How does a small protein hold on to a surface that is partly polar and partly greasy? This site, on an NAD(FAD)-dependent dehydrogenase from Bacillota, combines a threonine-rich strand, a helix bearing both hydrophobic and polar side chains, and several loops. A partner has to cover nonpolar surface while making up for the hydrogen bonds to water that buried polar groups lose.

The target sequence is: MTQRQLTCIGCPMGCQLTATIENGVVTAVTGNTCKRGDSYARKECVAPARTVTGTVRCIGGLTPVVSVRTEGEVPKEKVFDVAHALNTALAHLPIAAGDVVIPDVCGTGVNVIATKSAK

The starting design, a 91-residue minibinder, is: GPLKREEFEIEKDGITYYIEVEEYEYYVEVNIETSDGREIESKQSDYTLEEIVEMFKKNAKIFEIEFDDKYPIAIIHLPNYKITMAARLIR

Here is the predicted structure of the unmutated complex.
Amino acid sequence: MTQRQLTCIGCPMGCQLTATIENGVVTAVTGNTCKRGDSYARKECVAPARTVTGTVRCIGGLTPVVSVRTEGEVPKEKVFDVAHALNTALAHLPIAAGDVVIPDVCGTGVNVIATKSAK
Amino acid sequence: GPLKREEFEIEKDGITYYIEVEEYEYYVEVNIETSDGREIESKQSDYTLEEIVEMFKKNAKIFEIEFDDKYPIAIIHLPNYKITMAARLIR
Repeated sequence: MTQRQLTCIGCPMGCQLTATIENGVVTAVTGNTCKRGDSYARKECVAPARTVTGTVRCIGGLTPVVSVRTEGEVPKEKVFDVAHALNTALAHLPIAAGDVVIPDVCGTGVNVIATKSAK
Repeated sequence: GPLKREEFEIEKDGITYYIEVEEYEYYVEVNIETSDGREIESKQSDYTLEEIVEMFKKNAKIFEIEFDDKYPIAIIHLPNYKITMAARLIR
């Protein structure tokens, strides 16, 4: 049996949550004042995932970088690899919002997409 | 020079984070020095200076900065916004 302390991001109160984990499964969550706190704790303890944001260097236009994010969440253990990919990638302008800048980043099945057009 | 600039400090878990946010025409640069001797930089284009400052204020007690073991990379977790900013380790 393992307990983890977390701060809920689904509530403006920032509730302090305690999750009880047995055999890789969350068996109890306490400290939440709303249903979103319970759901957040359960996901975070078992399958932590993150959306990564940043910029990618670009050439061929008026701007030096293009704004990007992962299209969905990537596993937490891949976040550093994704950040490395953003730091080393090069985009060719023009780019439209929604364009895939890095497909299937780091083998995650998740694309890195432009969040804003750049030219 | 930047179009706008703001500096502030956050103390968390015995570490002081000296945060400088500089807005340029095409991006916002977040520079963080820590009292334990680290310096990191993140470039963001989807947020204004004011938005980034607010993100740090709202996460002042729960943000985390993690450093990679292999590459000069860092990540900034801002849990209240469920985002992770990609960053570089400068030193």

All structures and binding effects described here are predicted by computation, and none is measured in a laboratory. Each candidate is made from the best design so far, called the parent, and compared with it. Mutations are always in the binder, and the target's residues are marked as such.

## Candidate 1: I75Y

Q: How would you summarise the binding consequence of I75Y?

A: Predicted binding is greatly reduced. In the parent, I75 sits on a strand and rests against V79 and F80 of the target's helix. With tyrosine there, the binder cannot be placed reliably on the target. A long ring with a polar tip is probably too much for this hydrophobic spot. We keep the starting design.

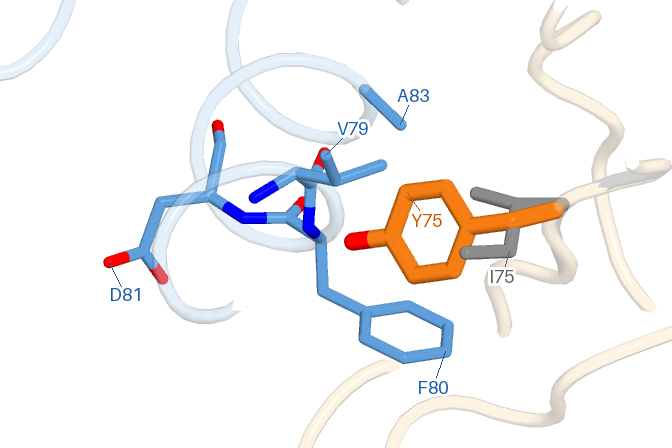
I75Y laid onto the parent's pose near target V79, F80, D81 and A83, with the old side chain gray, the new one orange and the target's residues blue. Only one of the repeated predictions is pictured each time, with dashes for its possible hydrogen bonds; the text counts only contacts that most of the models share.

## Candidate 2: Y27I

Q: Does Y27I give the target a stronger partner than the parent?

A: No, a weaker one is predicted. The strand residue Y27 lies against target V65, whereas the isoleucine candidate has no dependable bound structure. A branched side chain may be a poor substitute for a flat ring here, though we have no new contacts to check that against. Y27 stays.

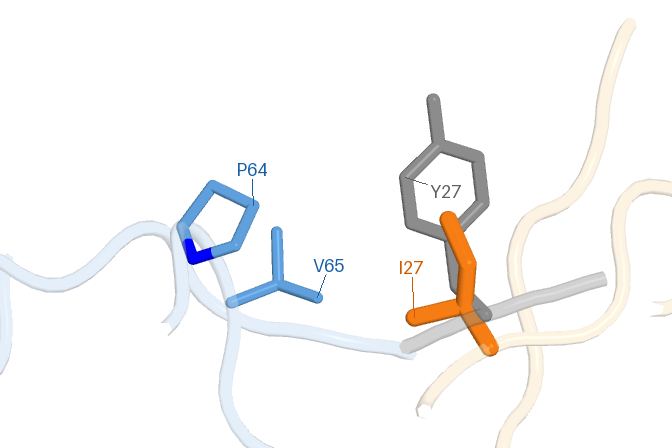
Y27I beside target P64 and V65.

## Candidate 3: S45G

Q: Is the S45G candidate a poorer binder than the parent?

A: No, it is predicted to be a far better one. S45, in a loop, touches target S67 and hydrogen-bonds through its backbone to target K116. Glycine gives up the first contact and keeps the second. Meanwhile, binder D46 gains a hydrogen bond to target S67, and binder I73 reaches target F80. Having no side chain, glycine plausibly lets the loop bend and settle closer. This candidate becomes the parent.

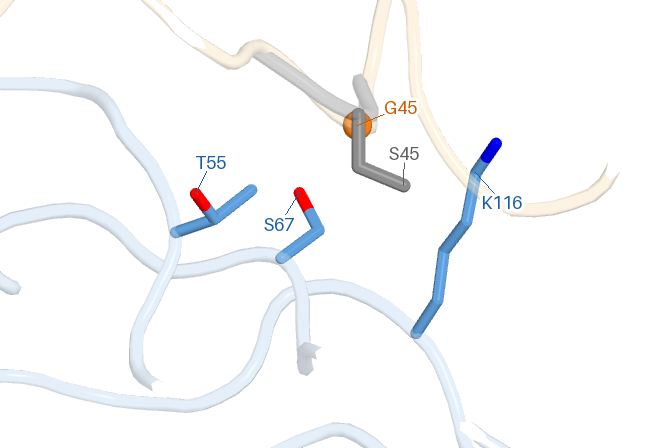
S45G with target T55, S67 and K116.

## Candidate 4: P79M

Q: Is P79M better, worse or the same as the parent for binding?

A: About the same, as modelled. The loop proline leans on target I9, and so does methionine. The longer, more flexible side chain finds no additional partner, and we keep P79.

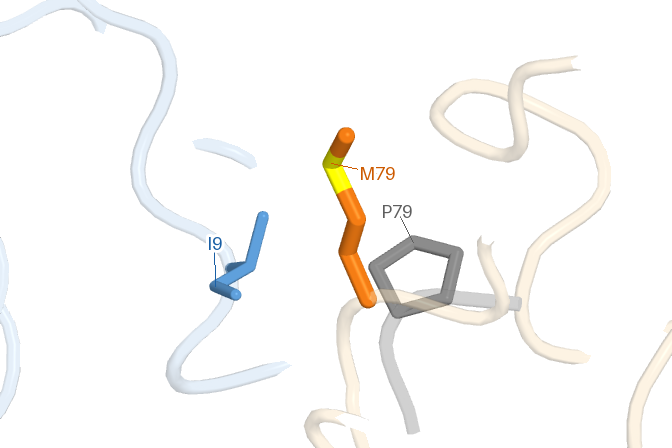
P79M next to target I9.

## Candidate 5: A74Q+K82T

Q: What does A74Q+K82T do to the strength of the complex?

A: It weakens the predicted complex. Both positions are on strands. A74 only brushes target F80, and glutamine makes no lasting contact. K82 grazes target I9 and T51, while threonine forms a backbone hydrogen bond with that T51. Nearby, binder T84 gains contact with target V79 but loses a backbone hydrogen bond to target T53. That exchange may be unfavorable, but we cannot assign the loss to either mutation. Neither is kept.

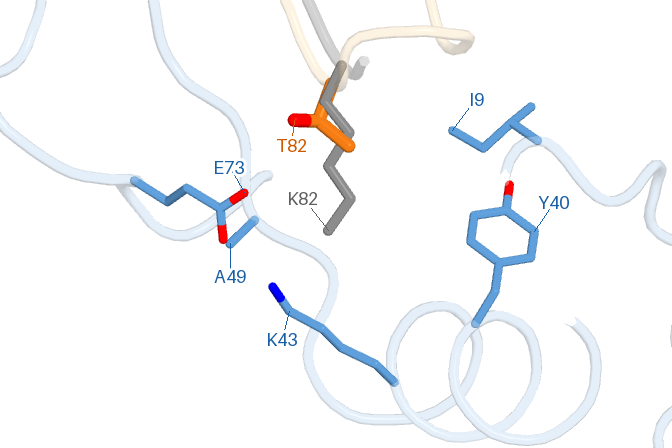
K82T among target I9, Y40, K43, A49 and E73.

## Candidate 6: Y27F

Q: Is Y27F a stronger or weaker binder than the parent?

A: Neither, it is computed to be about on par. Phenylalanine covers target V65 as tyrosine does. Set beside Y27I, this suggests that the aromatic ring matters and its hydroxyl is dispensable. The parent is unchanged.

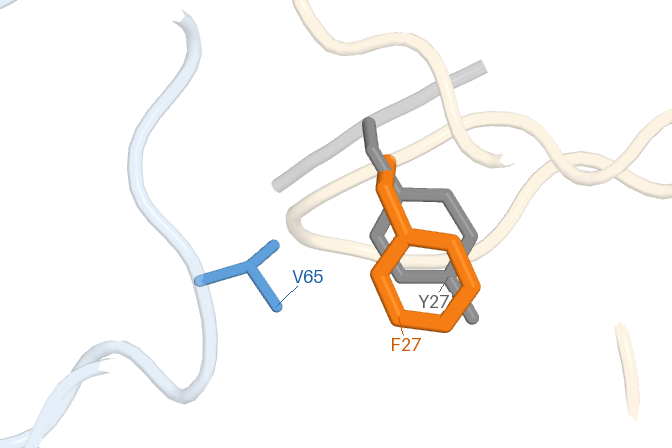
Y27F beside target V65.

## Candidate 7: G45D+K82D

Q: What, in brief, does G45D+K82D mean for binding?

A: Reduced binding is predicted. D45 retains glycine's backbone hydrogen bond to target K116, adds a salt bridge to it, and presses against both it and target S67. D82 replaces a lysine that hardly meets the target and puts a negative charge near target E73. Binder H77 gains contact with target R50, while binder I73 loses target F80. Repulsion at 82, lost loop freedom at 45, or both could outweigh the salt bridge. We carry neither forward.

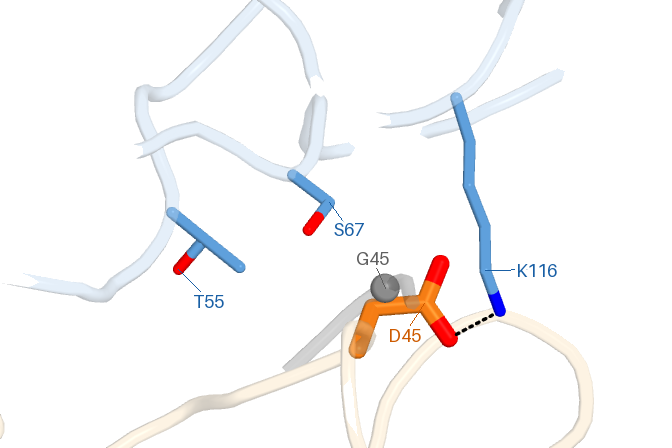
G45D with target T55, S67 and K116.

## Candidate 8: Q44Y

Q: Would the target find a stronger partner in Q44Y than in the parent?

A: No, a far weaker one, by prediction. From its strand, Q44 hydrogen-bonds to the backbone and side chain of target T53. Tyrosine loses these bonds and merely skims target T55, and binder T84 also loses a backbone hydrogen bond to target T53. New packing by binder Y26, Y27 and M85, on target L62, P64 and T53 respectively, does not compensate. The glutamine amide, which can both donate and accept hydrogen bonds, seems closely matched to this polar spot, and it stays.

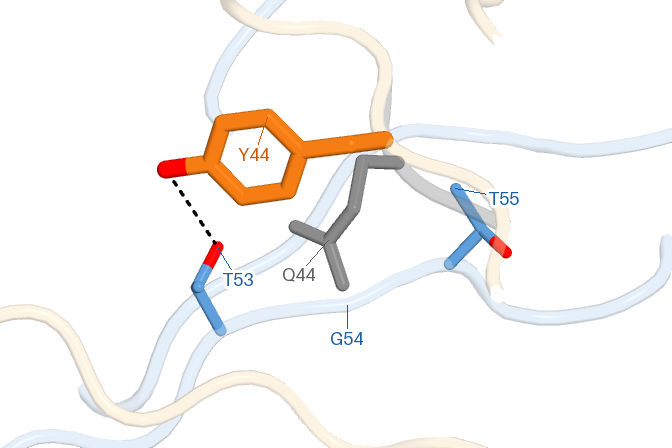
Q44Y alongside target T53, G54 and T55.

## Candidate 9: Y71A

Q: Does Y71A bind more poorly than the parent?

A: No, it is modelled as roughly equivalent. The loop residue Y71 lies against target H84, and alanine keeps no steady hold on the target. That ring contact apparently contributes little in this parent. With no gain from the mutation, Y71 remains.

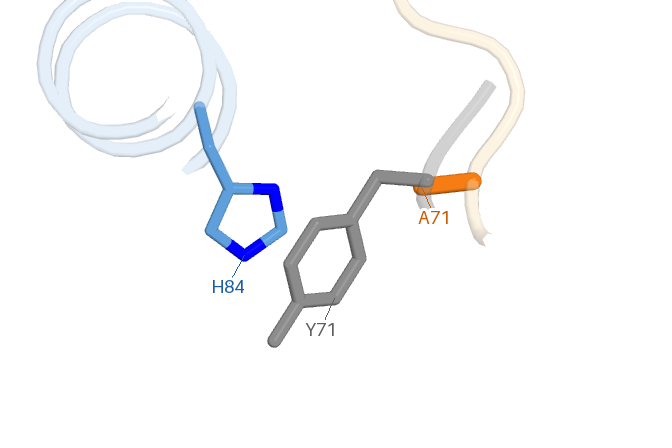
Y71A near target H84.

## Candidate 10: G45H

Q: Does G45H bind better than the parent, worse, or the same?

A: Far worse, in the prediction. Glycine's backbone bonds to target K116, but with histidine no trustworthy binding arrangement emerges. Serine, aspartate (in a pair) and histidine all rank below glycine, so we can infer that this loop needs either glycine's small size or its backbone freedom. G45 stays.

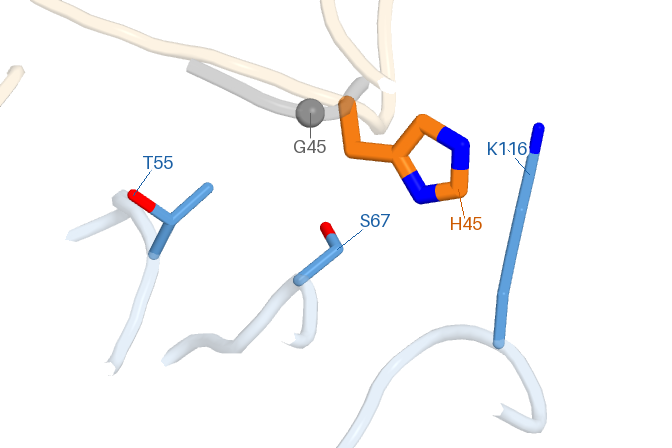
G45H with target T55, S67 and K116.

## Candidate 11: M85I

Q: How does M85I affect the strength of the complex?

A: It is predicted to weaken it. Methionine and isoleucine alike make only glancing contact with target T53 from this strand position, so the contacts do not explain the result. We keep M85.

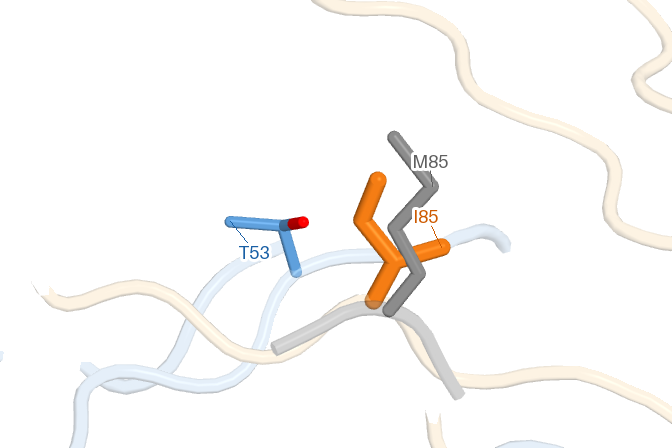
M85I beside target T53.

## Candidate 12: K43H+A86Y

Q: Is K43H+A86Y stronger or weaker than the parent as a binder?

A: Weaker, as computed. Binder K43 lies against target T55 and makes a backbone hydrogen bond to it, whereas histidine scarcely reaches target G54 and T55. On another strand, Y86 preserves alanine's backbone pairing with target T53 and contact with target A83, and adds packing against target L86 and N87, with a hydrogen bond to the latter. Binder K82 gains contact with target I9, but binder D46 loses its hydrogen bond to target S67. The losses around 43 and 46 may outweigh the gains, although this pair cannot separate the mutations. Both are dropped.

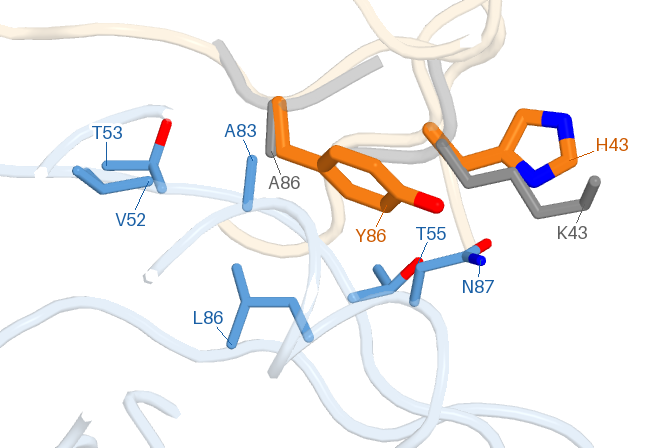
K43H+A86Y with target V52, T53, T55, A83, L86 and N87.

## Candidate 13: D68S

Q: How would you sum up the effect of D68S on binding?

A: Predicted binding is enhanced. Aspartate and serine both touch target F80 from a loop, so the visible changes lie elsewhere. Binder K70 forms a salt bridge with target D81, and binder Y71 packs against that aspartate and hydrogen-bonds to it. Removing a negative charge may let the loop approach the acidic residue. The gain comes despite lost packing of binder I73 on target F80 and binder P79 on target I9, and a lost backbone hydrogen bond from binder T84 to target T53. D68S joins S45G in the parent.

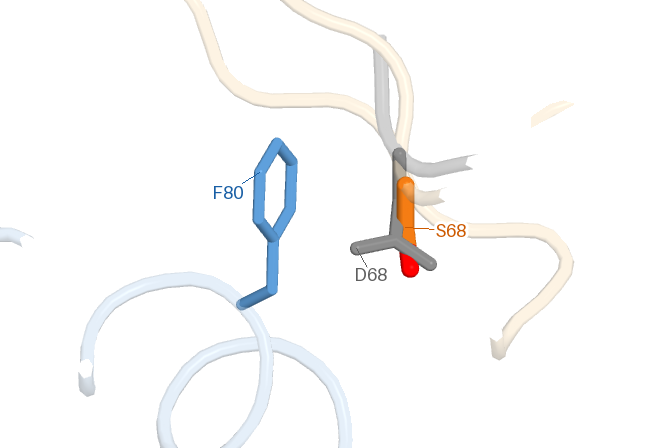
D68S next to target F80.

## Candidate 14: I73V+H77F

Q: Does I73V+H77F offer the target a stronger partner than the parent does?

A: Yes, a stronger partner is predicted. I73 contacts target A83, H84 and N87, while the smaller valine contacts target F80, A83 and H84. Further along the same strand, phenylalanine lies against target R50 as histidine does, and binder P79 regains target I9. The strand may now sit more snugly along the helix, but neither mutation is tested alone. Both enter the parent.

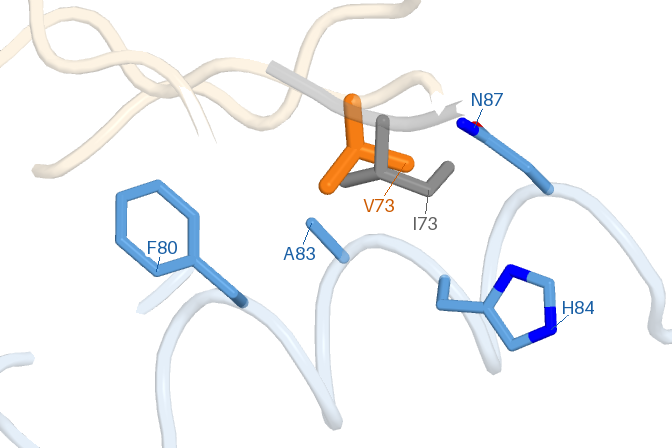
I73V among target F80, A83, H84 and N87.

## Candidate 15: F77V

Q: Is F77V a poorer binder than this parent?

A: No, it is expected to bind about equally well. Valine gives up the ring's contact with target R50, and binder P79 slips away from target I9. Neither contact seems essential, which cautions us against crediting the previous gain to the phenylalanine ring. The parent keeps F77.

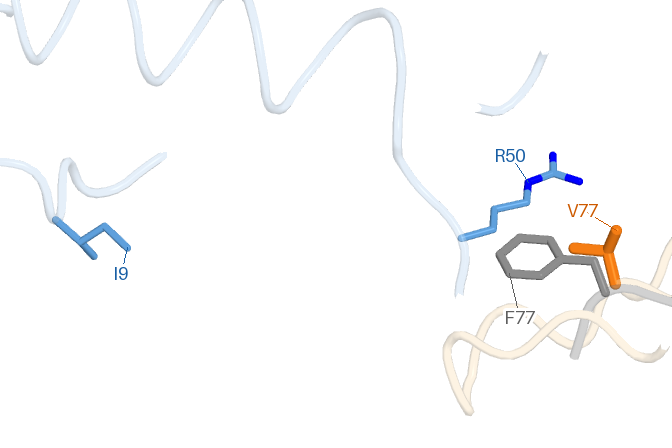
F77V with target I9 and R50.

## Candidate 16: I75V

Q: For binding, is I75V better than the parent, worse, or the same?

A: Much the same, by prediction. Valine is a carbon shorter yet still meets target V79 and F80, and binder I83 picks up contact with target T53. Recalling I75Y, we can infer that this spot tolerates a little trimming far better than a large polar ring. I75 stays.

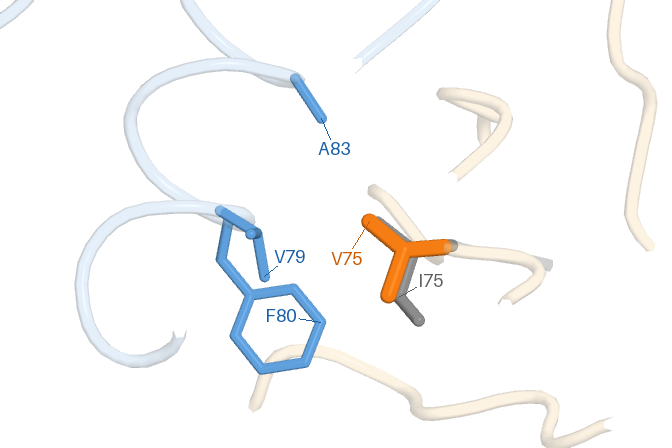
I75V near target V79, F80 and A83.

## Candidate 17: D46N

Q: What happens to the strength of the complex with D46N?

A: Nothing notable is predicted. Asparagine reproduces the loop aspartate's hydrogen bonds to target S67 and T115, along with its packing on the latter. Shape and hydrogen bonding therefore seem to count for more here than charge. We retain D46.

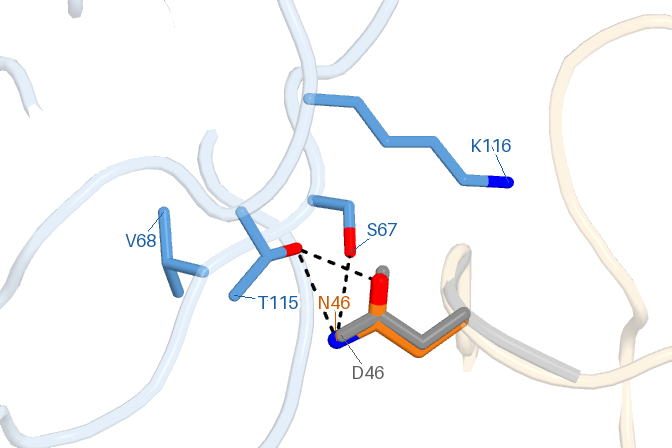
D46N with target S67, V68, T115 and K116.

## Candidate 18: F67Y

Q: Does F67Y make a stronger or a weaker binder than the parent?

A: Neither, the two are modelled about level. Both rings only graze target F80 from this strand, so the added hydroxyl has no evident role. Binder I83 gains contact with target T53 without clear benefit, and F67 remains.

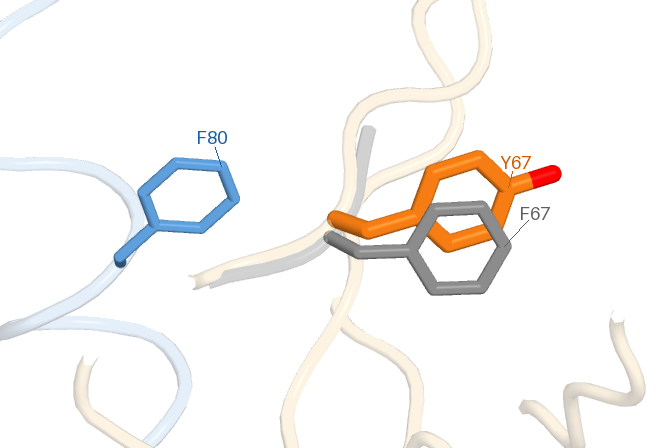
F67Y near target F80.

## Candidate 19: A86F

Q: In short, what is the binding consequence of A86F?

A: Predicted binding is essentially unaltered. Phenylalanine keeps the backbone pairing with target T53 and the contact with target A83, and extends to target L86 and N87. Binder V73, however, trades target F80 and H84 for target N87, and binder Q44 stops packing against target T53. Gains and losses plausibly cancel. Tolerance of a ring here also casts suspicion on K43H in the earlier pair, though both the ring and the parent differ. A86 stays.

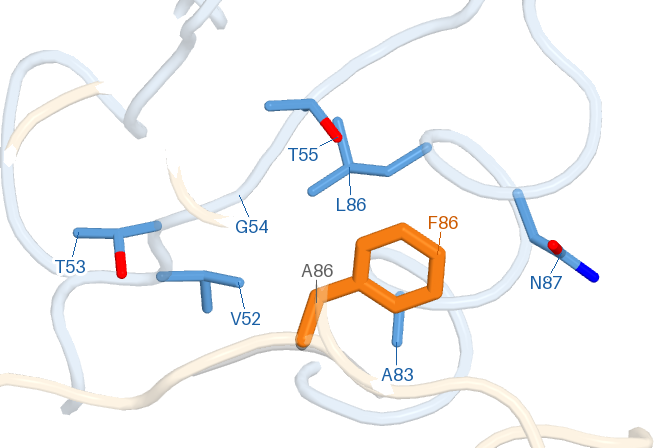
A86F with target V52, T53, G54, T55, A83, L86 and N87.

## What the target favors

The best design overall is candidate 14, which carries S45G+D68S+I73V+H77F and is predicted to bind far better than the start.

Its sequence is: GPLKREEFEIEKDGITYYIEVEEYEYYVEVNIETSDGREIESKQGDYTLEEIVEMFKKNAKIFEIEFSDKYPVAIIFLPNYKITMAARLIR

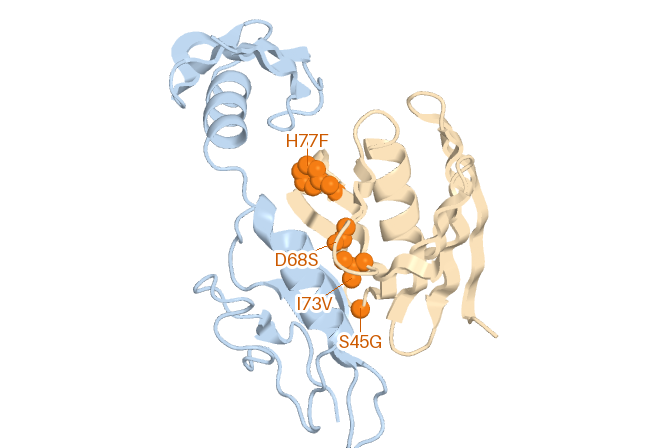
The whole final complex, with the target pale blue, the binder pale orange and the side chains that differ from the start as orange spheres.

The predictions favor a binder that satisfies the target's polar strand. Binder T84 pairs backbone to backbone with target T51 and T53, and binder A86 with target T53. Binder K43 holds target T55, and a glutamine at 44 supplies hydrogen bonds to target T53. In the adjoining loop, the preference is for glycine at 45, followed by aspartate or asparagine at 46 to bond with target S67 and T115.

Against the helical face formed by target V79, F80, A83 and H84, the predictions favor compact hydrophobic side chains: isoleucine or valine at binder position 75, and valine at 73, tested only together with H77F. Serine is preferred to aspartate at 68, probably because target D81 is nearby. An aromatic ring at 27 suits target V65. Positions 67, 71, 77, 79 and 86 each tolerate the single mutation tried there.

The clearest things to avoid are tyrosine at 44 or 75 and a bulky side chain at 45. Isoleucine at 27 or 85 is also disfavored, as are the pairs that replace binder K43 or K82. Added contacts do not reliably improve predicted binding, especially when they come at the cost of hydrogen bonds along the target's strands.